# Mutating a nanobody against a bdelloid phosphatidylcholine transfer protein

The target, a phosphatidylcholine transfer protein from Bdelloidea, or possibly one domain of it: MDPFLSIEELAREFDTPNLTDWKLFSQNSSLSCYRRTHQKLIYYKFFHHLPDISPDVLHNVVLDVEYRVVWDKYLKEGRKISDGDKNGIYWLMSMPLFMSNRDYTFVQEQGEYDIGDRHFYYASTHCEEFKNELPRKKIIRIENCQSQTIICTDGAKGSKTVVLYSEDPRGSFPKAAWSWAAKFGIPLYAKLTHNACKTYPQWIKDKNIIVPNVIEDDADSAAAETAAAAAAAASAIISPEDSVVDNDDSHNEQEQDQE

The starting nanobody: QVQLVESGGGSVQAGGSLRLSCAASGKINSTWAFGWFRQAPGKEREGVAALLRVIDATYYADSVKGRFTVSLDNAKNTVYLQMNSLKPEDTALYYCAADSHGLLNLKDPDSAQYWGQGTQVTVSA

Here is the predicted structure of the unmutated complex.
Amino acid sequence: MDPFLSIEELAREFDTPNLTDWKLFSQNSSLSCYRRTHQKLIYYKFFHHLPDISPDVLHNVVLDVEYRVVWDKYLKEGRKISDGDKNGIYWLMSMPLFMSNRDYTFVQEQGEYDIGDRHFYYASTHCEEFKNELPRKKIIRIENCQSQTIICTDGAKGSKTVVLYSEDPRGSFPKAAWSWAAKFGIPLYAKLTHNACKTYPQWIKDKNIIVPNVIEDDADSAAAETAAAAAAAASAIISPEDSVVDNDDSHNEQEQDQE
Amino acid sequence: QVQLVESGGGSVQAGGSLRLSCAASGKINSTWAFGWFRQAPGKEREGVAALLRVIDATYYADSVKGRFTVSLDNAKNTVYLQMNSLKPEDTALYYCAADSHGLLNLKDPDSAQYWGQGTQVTVSA
Repeated sequence: MDPFLSIEELAREFDTPNLTDWKLFSQNSSLSCYRRTHQKLIYYKFFHHLPDISPDVLHNVVLDVEYRVVWDKYLKEGRKISDGDKNGIYWLMSMPLFMSNRDYTFVQEQGEYDIGDRHFYYASTHCEEFKNELPRKKIIRIENCQSQTIICTDGAKGSKTVVLYSEDPRGSFPKAAWSWAAKFGIPLYAKLTHNACKTYPQWIKDKNIIVPNVIEDDADSAAAETAAAAAAAASAIISPEDSVVDNDDSHNEQEQDQE
Repeated sequence: QVQLVESGGGSVQAGGSLRLSCAASGKINSTWAFGWFRQAPGKEREGVAALLRVIDATYYADSVKGRFTVSLDNAKNTVYLQMNSLKPEDTALYYCAADSHGLLNLKDPDSAQYWGQGTQVTVSA
């Protein structure tokens, strides 16, 4: 069953989240992340509350591709790409431990929607082949990935976000990578995003650039980057759920030879 | 700002032992990862061992597993590499490395945020 939702269904997640068959994976005071595995695909559902960041500021941070390269610790490379027929984004993501780094080529869509009396910012992405972005040596190309992100007001000064993500991670991940992601990787992504939103007004001022980066090309790429950043943090941690065994040396050896 | 200073290198005959130390100065907490890399003449720098504090886990390259042990003295902010059963192939310049965000990857030296100056280990036949 594909857990990805219509816009209306996704909007309902803010009020009545559907967590049937989802397991809590990571949580702190501002976020919760649930995980589900089905047929080699790993699925994540994120809920994130930024009580001091408005939806439009968060949306603008997502739209500013140049800014992302500055603040995203996980992103080794990020650039807009095209193959003549379509536009997209290339990502090279850092992985911890002995894991091979992963790269992605993906397309994205974005929009804004009114559902009832609430206003939502929406983005979706999916992995797609770009003819001129060939696989790289010692890097694992993720070929099957999809995301949905929706953002709205928290009713006061802040914003709430729901992210759905899936990918085929192409390989097994060690037990320690799961622990790293749950205890550190996902919370770190949330902290980096929050800090980026806080510093965005000053960064714009220093660059002397006003909203002109929000043109058609930037809009298409920027919305997907928030979803993809959440996905990249989640993907750094993917391994089979049945391999959860506490601290032993065997998990290190199996990691080194992953494609 | 953090600085890493290695010590304990030297010459030893095959089968011998050495213990390397890496003293870290500056503000360090439980989010940090520490590791050891080495570079033999004419070869690329390679990861040897790592310690990730946030999950209390250690990792080793296959070539040293069972012979080398990485550890941390929290009170002294010092990372150690105990090297036993040394082989001539272990001859290299050994570097201490760290990352404040726990993203140290022994397959990717660029993942390290901080480096020490290196300490030479020479193992004679």

The site combines a target loop, running from M95 to N101, with a helical face that carries A176, W180, F184 and L188. The nanobody's CDR3 follows the loop through backbone hydrogen bonds and forms salt bridges with target K73 and K76, while CDR1 and CDR2 lean against the helix. Numbering is sequential along each chain, not an antibody scheme.

Every structure and effect here is a prediction, and none rests on a binding measurement. Each variant is made from the baseline, the best design so far, and compared with it.

## T31->D + L52->M + D99->N + N105->R

This combination is predicted to impair binding. In the starting design, nanobody T31 touches target F184, L52 touches L97, and D99 pairs with K73. Nanobody N105 hydrogen-bonds to the backbone of target M95 and M99.

The variant cannot be placed reliably, so its contacts are unknown. It puts a charge beside an aromatic ring, neutralizes a salt-bridge partner and swaps a compact amide for a long cation, any of which could be costly.

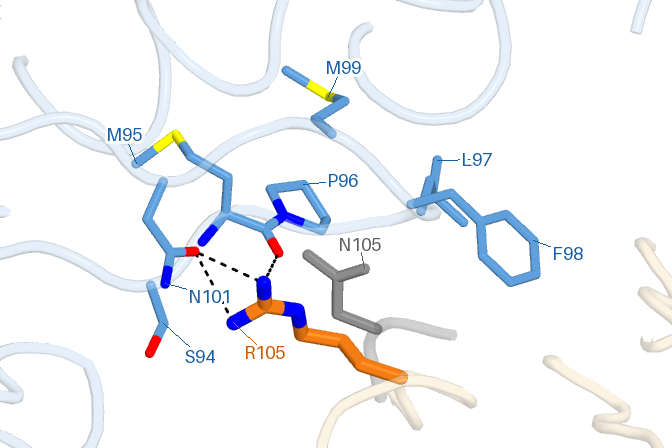
N105->R beside target M95, P96, M99 and N101, with the old side chain gray, the new one orange and target residues blue. Only one of the repeated predictions is pictured each time, with dashes for its possible hydrogen bonds; some don't hold up in repeat predictions, and the text doesn't count them.

## H101->F

With phenylalanine at this CDR3 position, the nanobody is less likely to bind, by the model. The histidine lies against target K73 and L188. A nonpolar ring might seem suited to the leucine, though it gives up histidine's ring nitrogens. No dependable pose emerges to show what matters.

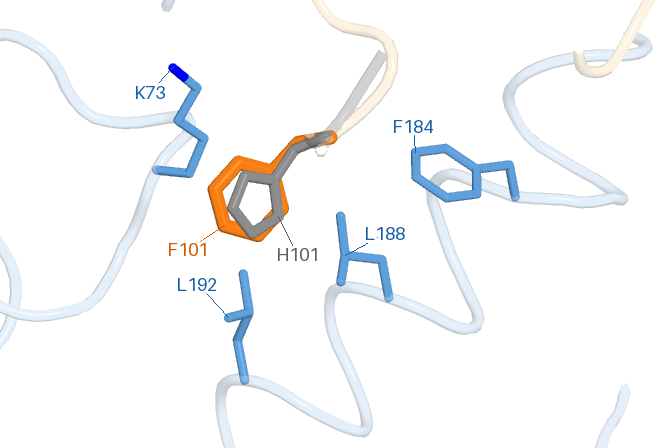
H101->F with target K73, F184, L188 and L192.

## L103->N

Asparagine here is predicted to impair binding. Nanobody L103, in CDR3, nestles among target Y74, P96 and W180. The variant's position is uncertain, but the likely cost is taking a polar amide out of water and setting it among largely nonpolar rings.

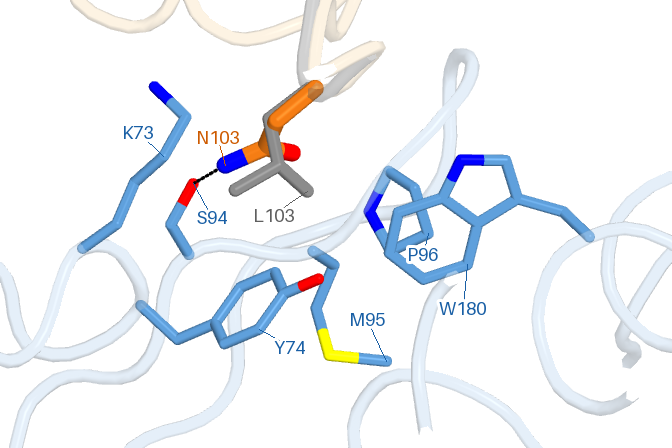
L103->N among target Y74, S94, P96 and W180.

## L52->I + Y59->F + D108->E + D110->W

The model makes this variant less likely to bind. In CDR2, L52 meets target L97, and Y59 spans L97, F98 and A176. In CDR3, D108 forms a salt bridge with target K76 and a hydrogen bond with N101, while D110 only grazes K76.

Most of these mutations look mild, but even lengthening aspartate to glutamate can misalign a polar network. Without a trustworthy pose, none can be singled out, and the starting design remains the baseline.

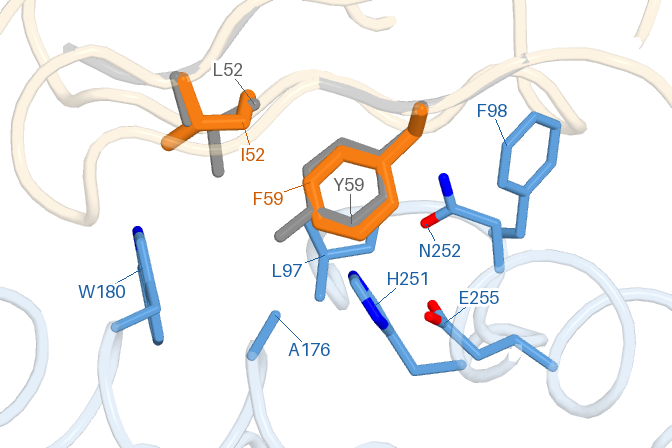
Y59->F and L52->I laid onto the baseline pose, near target L97, F98, A176 and W180.

## H101->W

Tryptophan is predicted to impair binding in this background. It offers a broader ring than histidine to target K73 and L188 and keeps a hydrogen-bond donor, but it needs more room. The model finds no convincing arrangement, so the cause stays open.

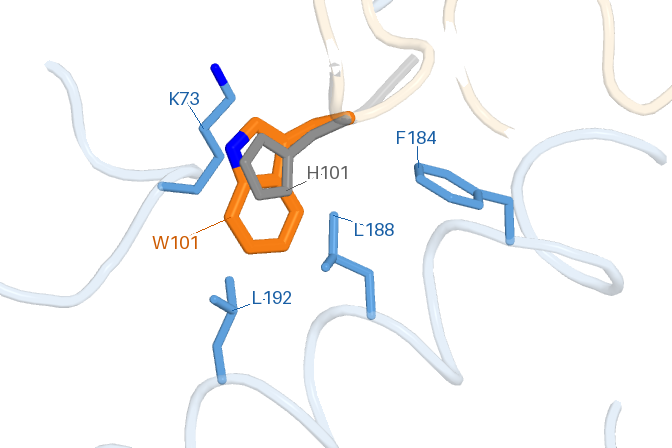
H101->W laid onto the baseline pose, beside target K73, F184 and L188.

## G102->L

By the model, leucine at this CDR3 position makes binding less likely. Nanobody G102 hydrogen-bonds through its backbone to target W180, bringing the chain close to the helix. The variant has no reliable pose, though a large branched side chain may be too much for that close approach.

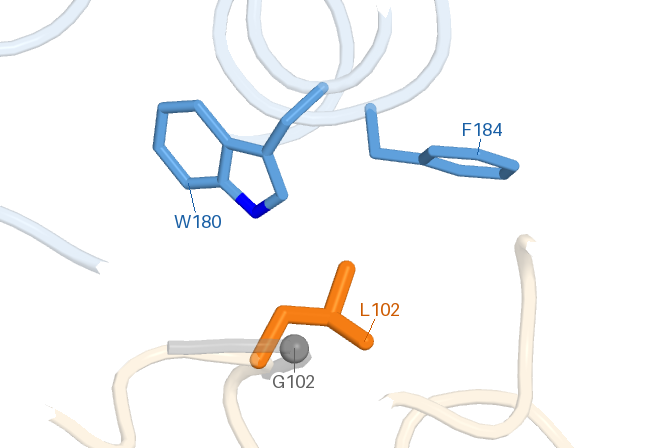
G102->L next to target W180 and F184.

## L52->F + G102->S + L106->M + K107->Y

Together, these mutations are predicted to improve binding, and the variant becomes the baseline. Nanobody F52 keeps the contact with target L97 and adds P96. S102 retains the backbone hydrogen bond to W180 and now rests against W180 and F184. M106 keeps its backbone bond to L97 and its contact with F98, and also lies against L97.

Nanobody Y107 gives up the lysine's hydrogen bonds to the backbone of target F98 and Q256, and covers F98 and M99 instead. Nearby, nanobody N105 loses touch with P96. Fuller coverage of nonpolar surface plausibly explains the gain, but this comparison cannot divide the credit.

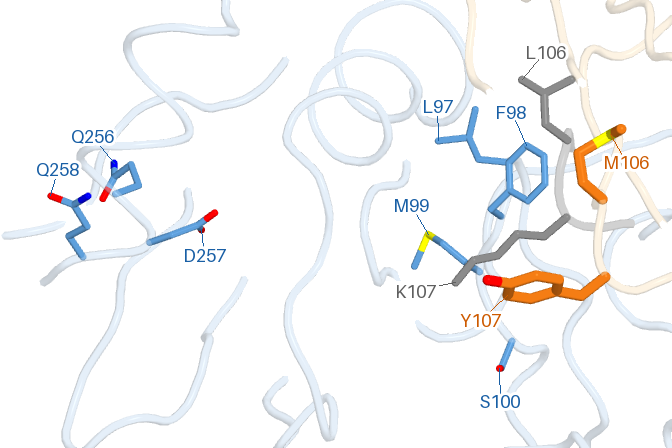
K107->Y and L106->M along target L97, F98 and M99, with Q256 also drawn.

## N105->S

Predicted binding is greatly impaired by this mutation. In the baseline, nanobody N105 hydrogen-bonds to the backbone of target M95 and M99 and also to N101. An amide can donate and accept in several directions at once, and serine's shorter hydroxyl probably cannot bridge the same partners. The variant finds no credible placement.

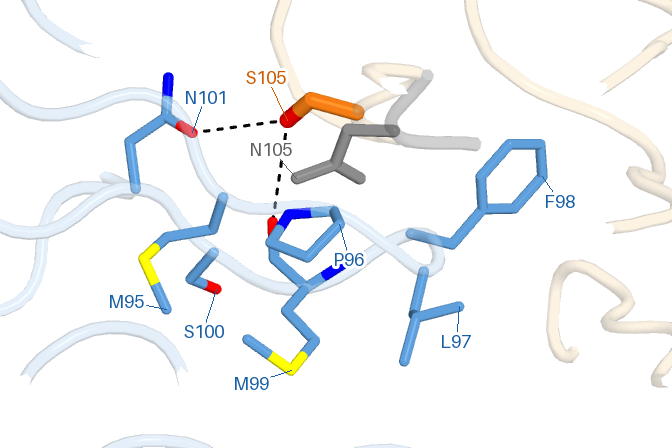
N105->S within the target loop from M95 to N101.

## Y59->S

This variant is far more likely to bind, by the model, and takes over as the baseline. Nanobody Y59 had spread across target L97, F98 and A176, whereas serine touches only F98. Elsewhere in CDR2, I55 gains a contact with target K183.

The contacts alone hardly explain so large a gain. One reading is that the tyrosine keeps CDR2 from settling against the helix.

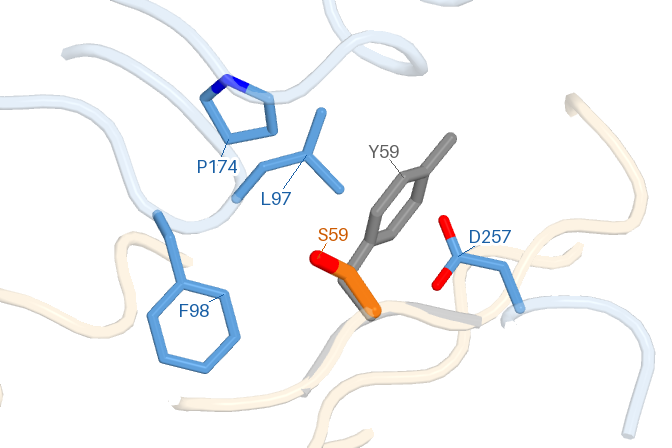
Y59->S near target L97, F98 and P174, with the old nanobody laid onto the new pose.

## A50->M

Methionine at the start of CDR2 is predicted to impair binding severely. Nanobody A50 only brushes target F98, while the methionine reaches both L97 and F98. Those contacts look attractive and do not explain the loss. The longer side chain may crowd a patch already served by nanobody F52 and M106.

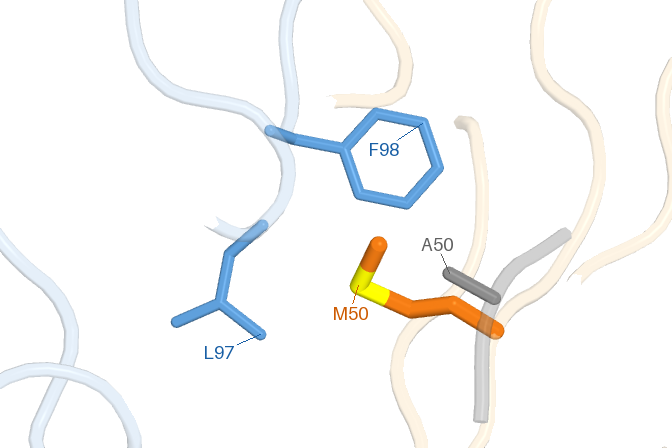
A50->M facing target L97 and F98.

## L104->V

Valine leaves the nanobody less likely to bind, by the model. This CDR3 residue meets the target through a backbone-to-backbone hydrogen bond with L97, which survives, and nanobody S102 even regains a contact with W180 that had lapsed in the baseline. The contacts do not account for the result, though valine's branching next to the backbone might disfavor the loop's shape.

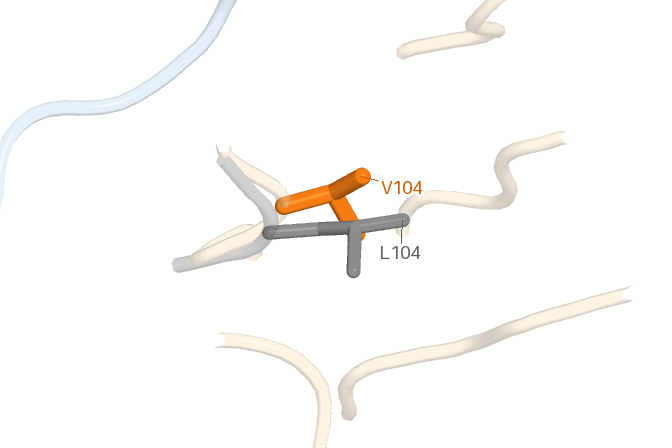
L104->V, with no target residue close enough to be drawn.

## N105->M

The model predicts that methionine here greatly impairs binding, and it offers no reliable pose. This side chain cannot reproduce the amide's hydrogen bonds to target M95, M99 and N101. Taken with the serine result, that suggests the position needs both asparagine's reach and its polarity.

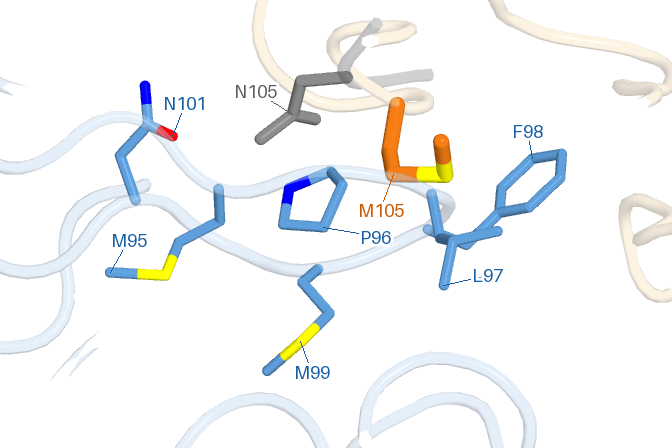
N105->M laid onto the baseline pose, among target M95, M99 and N101.

## M106->L

Restoring the original leucine is predicted to impair binding. The backbone hydrogen bond to target L97 and the contact with F98 persist, but the snug fit against L97 goes, and a regained contact between nanobody L103 and target P96 apparently does not compensate. This isolates one of the earlier combined mutations and supports methionine in the present background, perhaps because its flexible chain can follow both target residues.

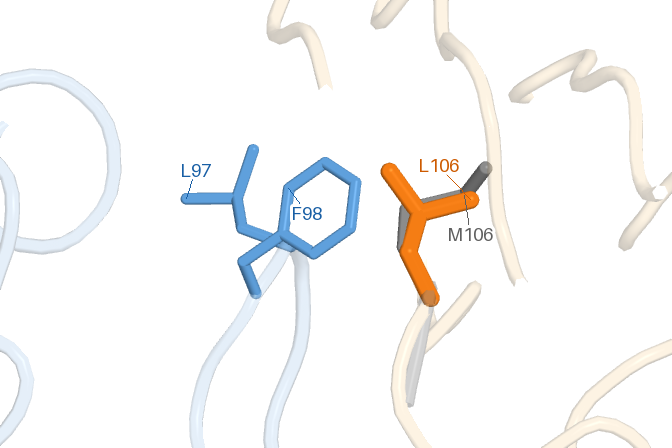
M106->L against target L97 and F98.

## H101->W

On the current baseline, tryptophan is predicted to improve binding, and it is carried forward. Nanobody H101 by now touches only target K73. The indole keeps that contact and extends to L188, S239 and P240, linking the helix to a later stretch of the target chain.

The same mutation was unfavorable in the starting design. The intervening mutations, including neighboring G102->S, may have repositioned CDR3 so that the ring fits, though which of them matters is unknown.

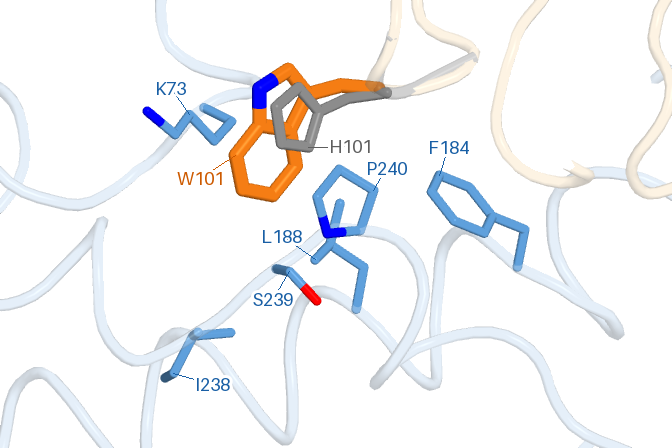
H101->W among target K73, L188, S239 and P240, with the old nanobody laid onto the new pose.

## N29->S + I55->F + S59->Y + L104->Y

This variant is much less likely to bind, by the model, and cannot be placed with confidence. In the baseline, N29 of CDR1 hydrogen-bonds to target E241, and I55 fits against A176, S179, W180 and K183. Nanobody S59 touches F98, and L104 makes its backbone bond to L97.

The mutations shorten a hydrogen-bonding side chain and add bulky rings. The returning Y59 is a natural suspect given its earlier result, but the others may contribute too.

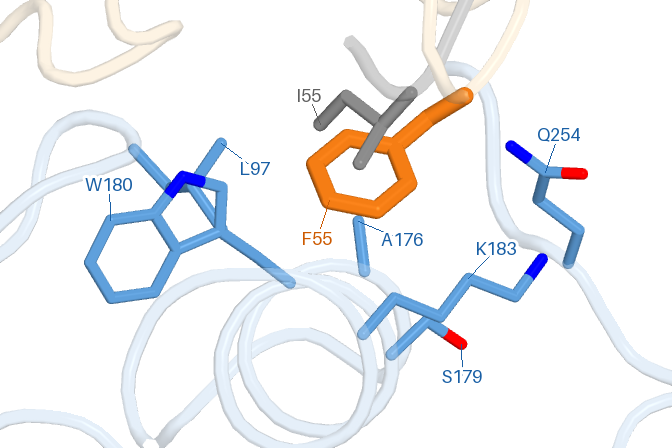
I55->F against target A176, S179, W180 and K183.

## The resulting design

The best design carries L52->F + Y59->S + H101->W + G102->S + L106->M + K107->Y. Its interface is modelled with confidence, and it is predicted to be far more likely to bind than the starting nanobody.

Its sequence: QVQLVESGGGSVQAGGSLRLSCAASGKINSTWAFGWFRQAPGKEREGVAALFRVIDATSYADSVKGRFTVSLDNAKNTVYLQMNSLKPEDTALYYCAADSWSLLNMYDPDSAQYWGQGTQVTVSA

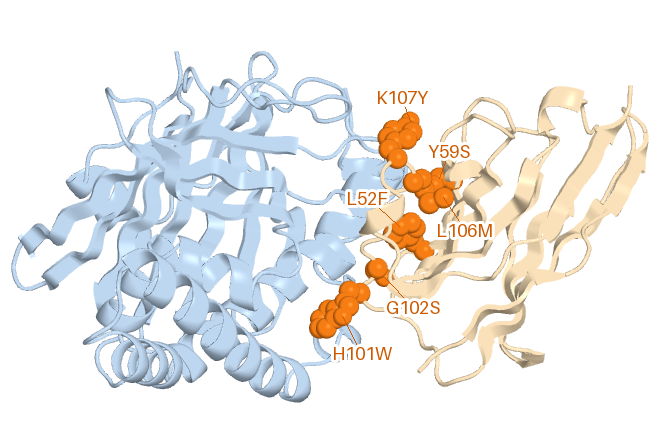
The whole final complex, with the target pale blue, the nanobody pale orange and the side chains that differ from the start as orange spheres.

## What this target wants

The predictions favor a CDR3 that follows the target loop, with the backbone of nanobody residues 104 and 106 bonded to L97 and asparagine at 105 bridging M95, M99 and N101. Around this polar core they favor nonpolar cover: leucine at 103 against target Y74 and W180, and methionine at 106 over L97 and F98. Nanobody F52 and Y107 extend that cover, and the small S102 fits beside the helix, although none of these was tested alone.

Tryptophan at 101 is favored for reaching target L188 and P240, but only in the later background. The best design also keeps nanobody I55 against the helix, D108 paired with target K76, and N29 bonded to target E241.

The model disfavors replacing N105, putting an amide at 103 or valine at 104, and placing bulky side chains at 50, 59 or 102. Near target L97 and F98 in particular, it prefers small residues at nanobody positions 50 and 59, even though larger ones touch more of the target.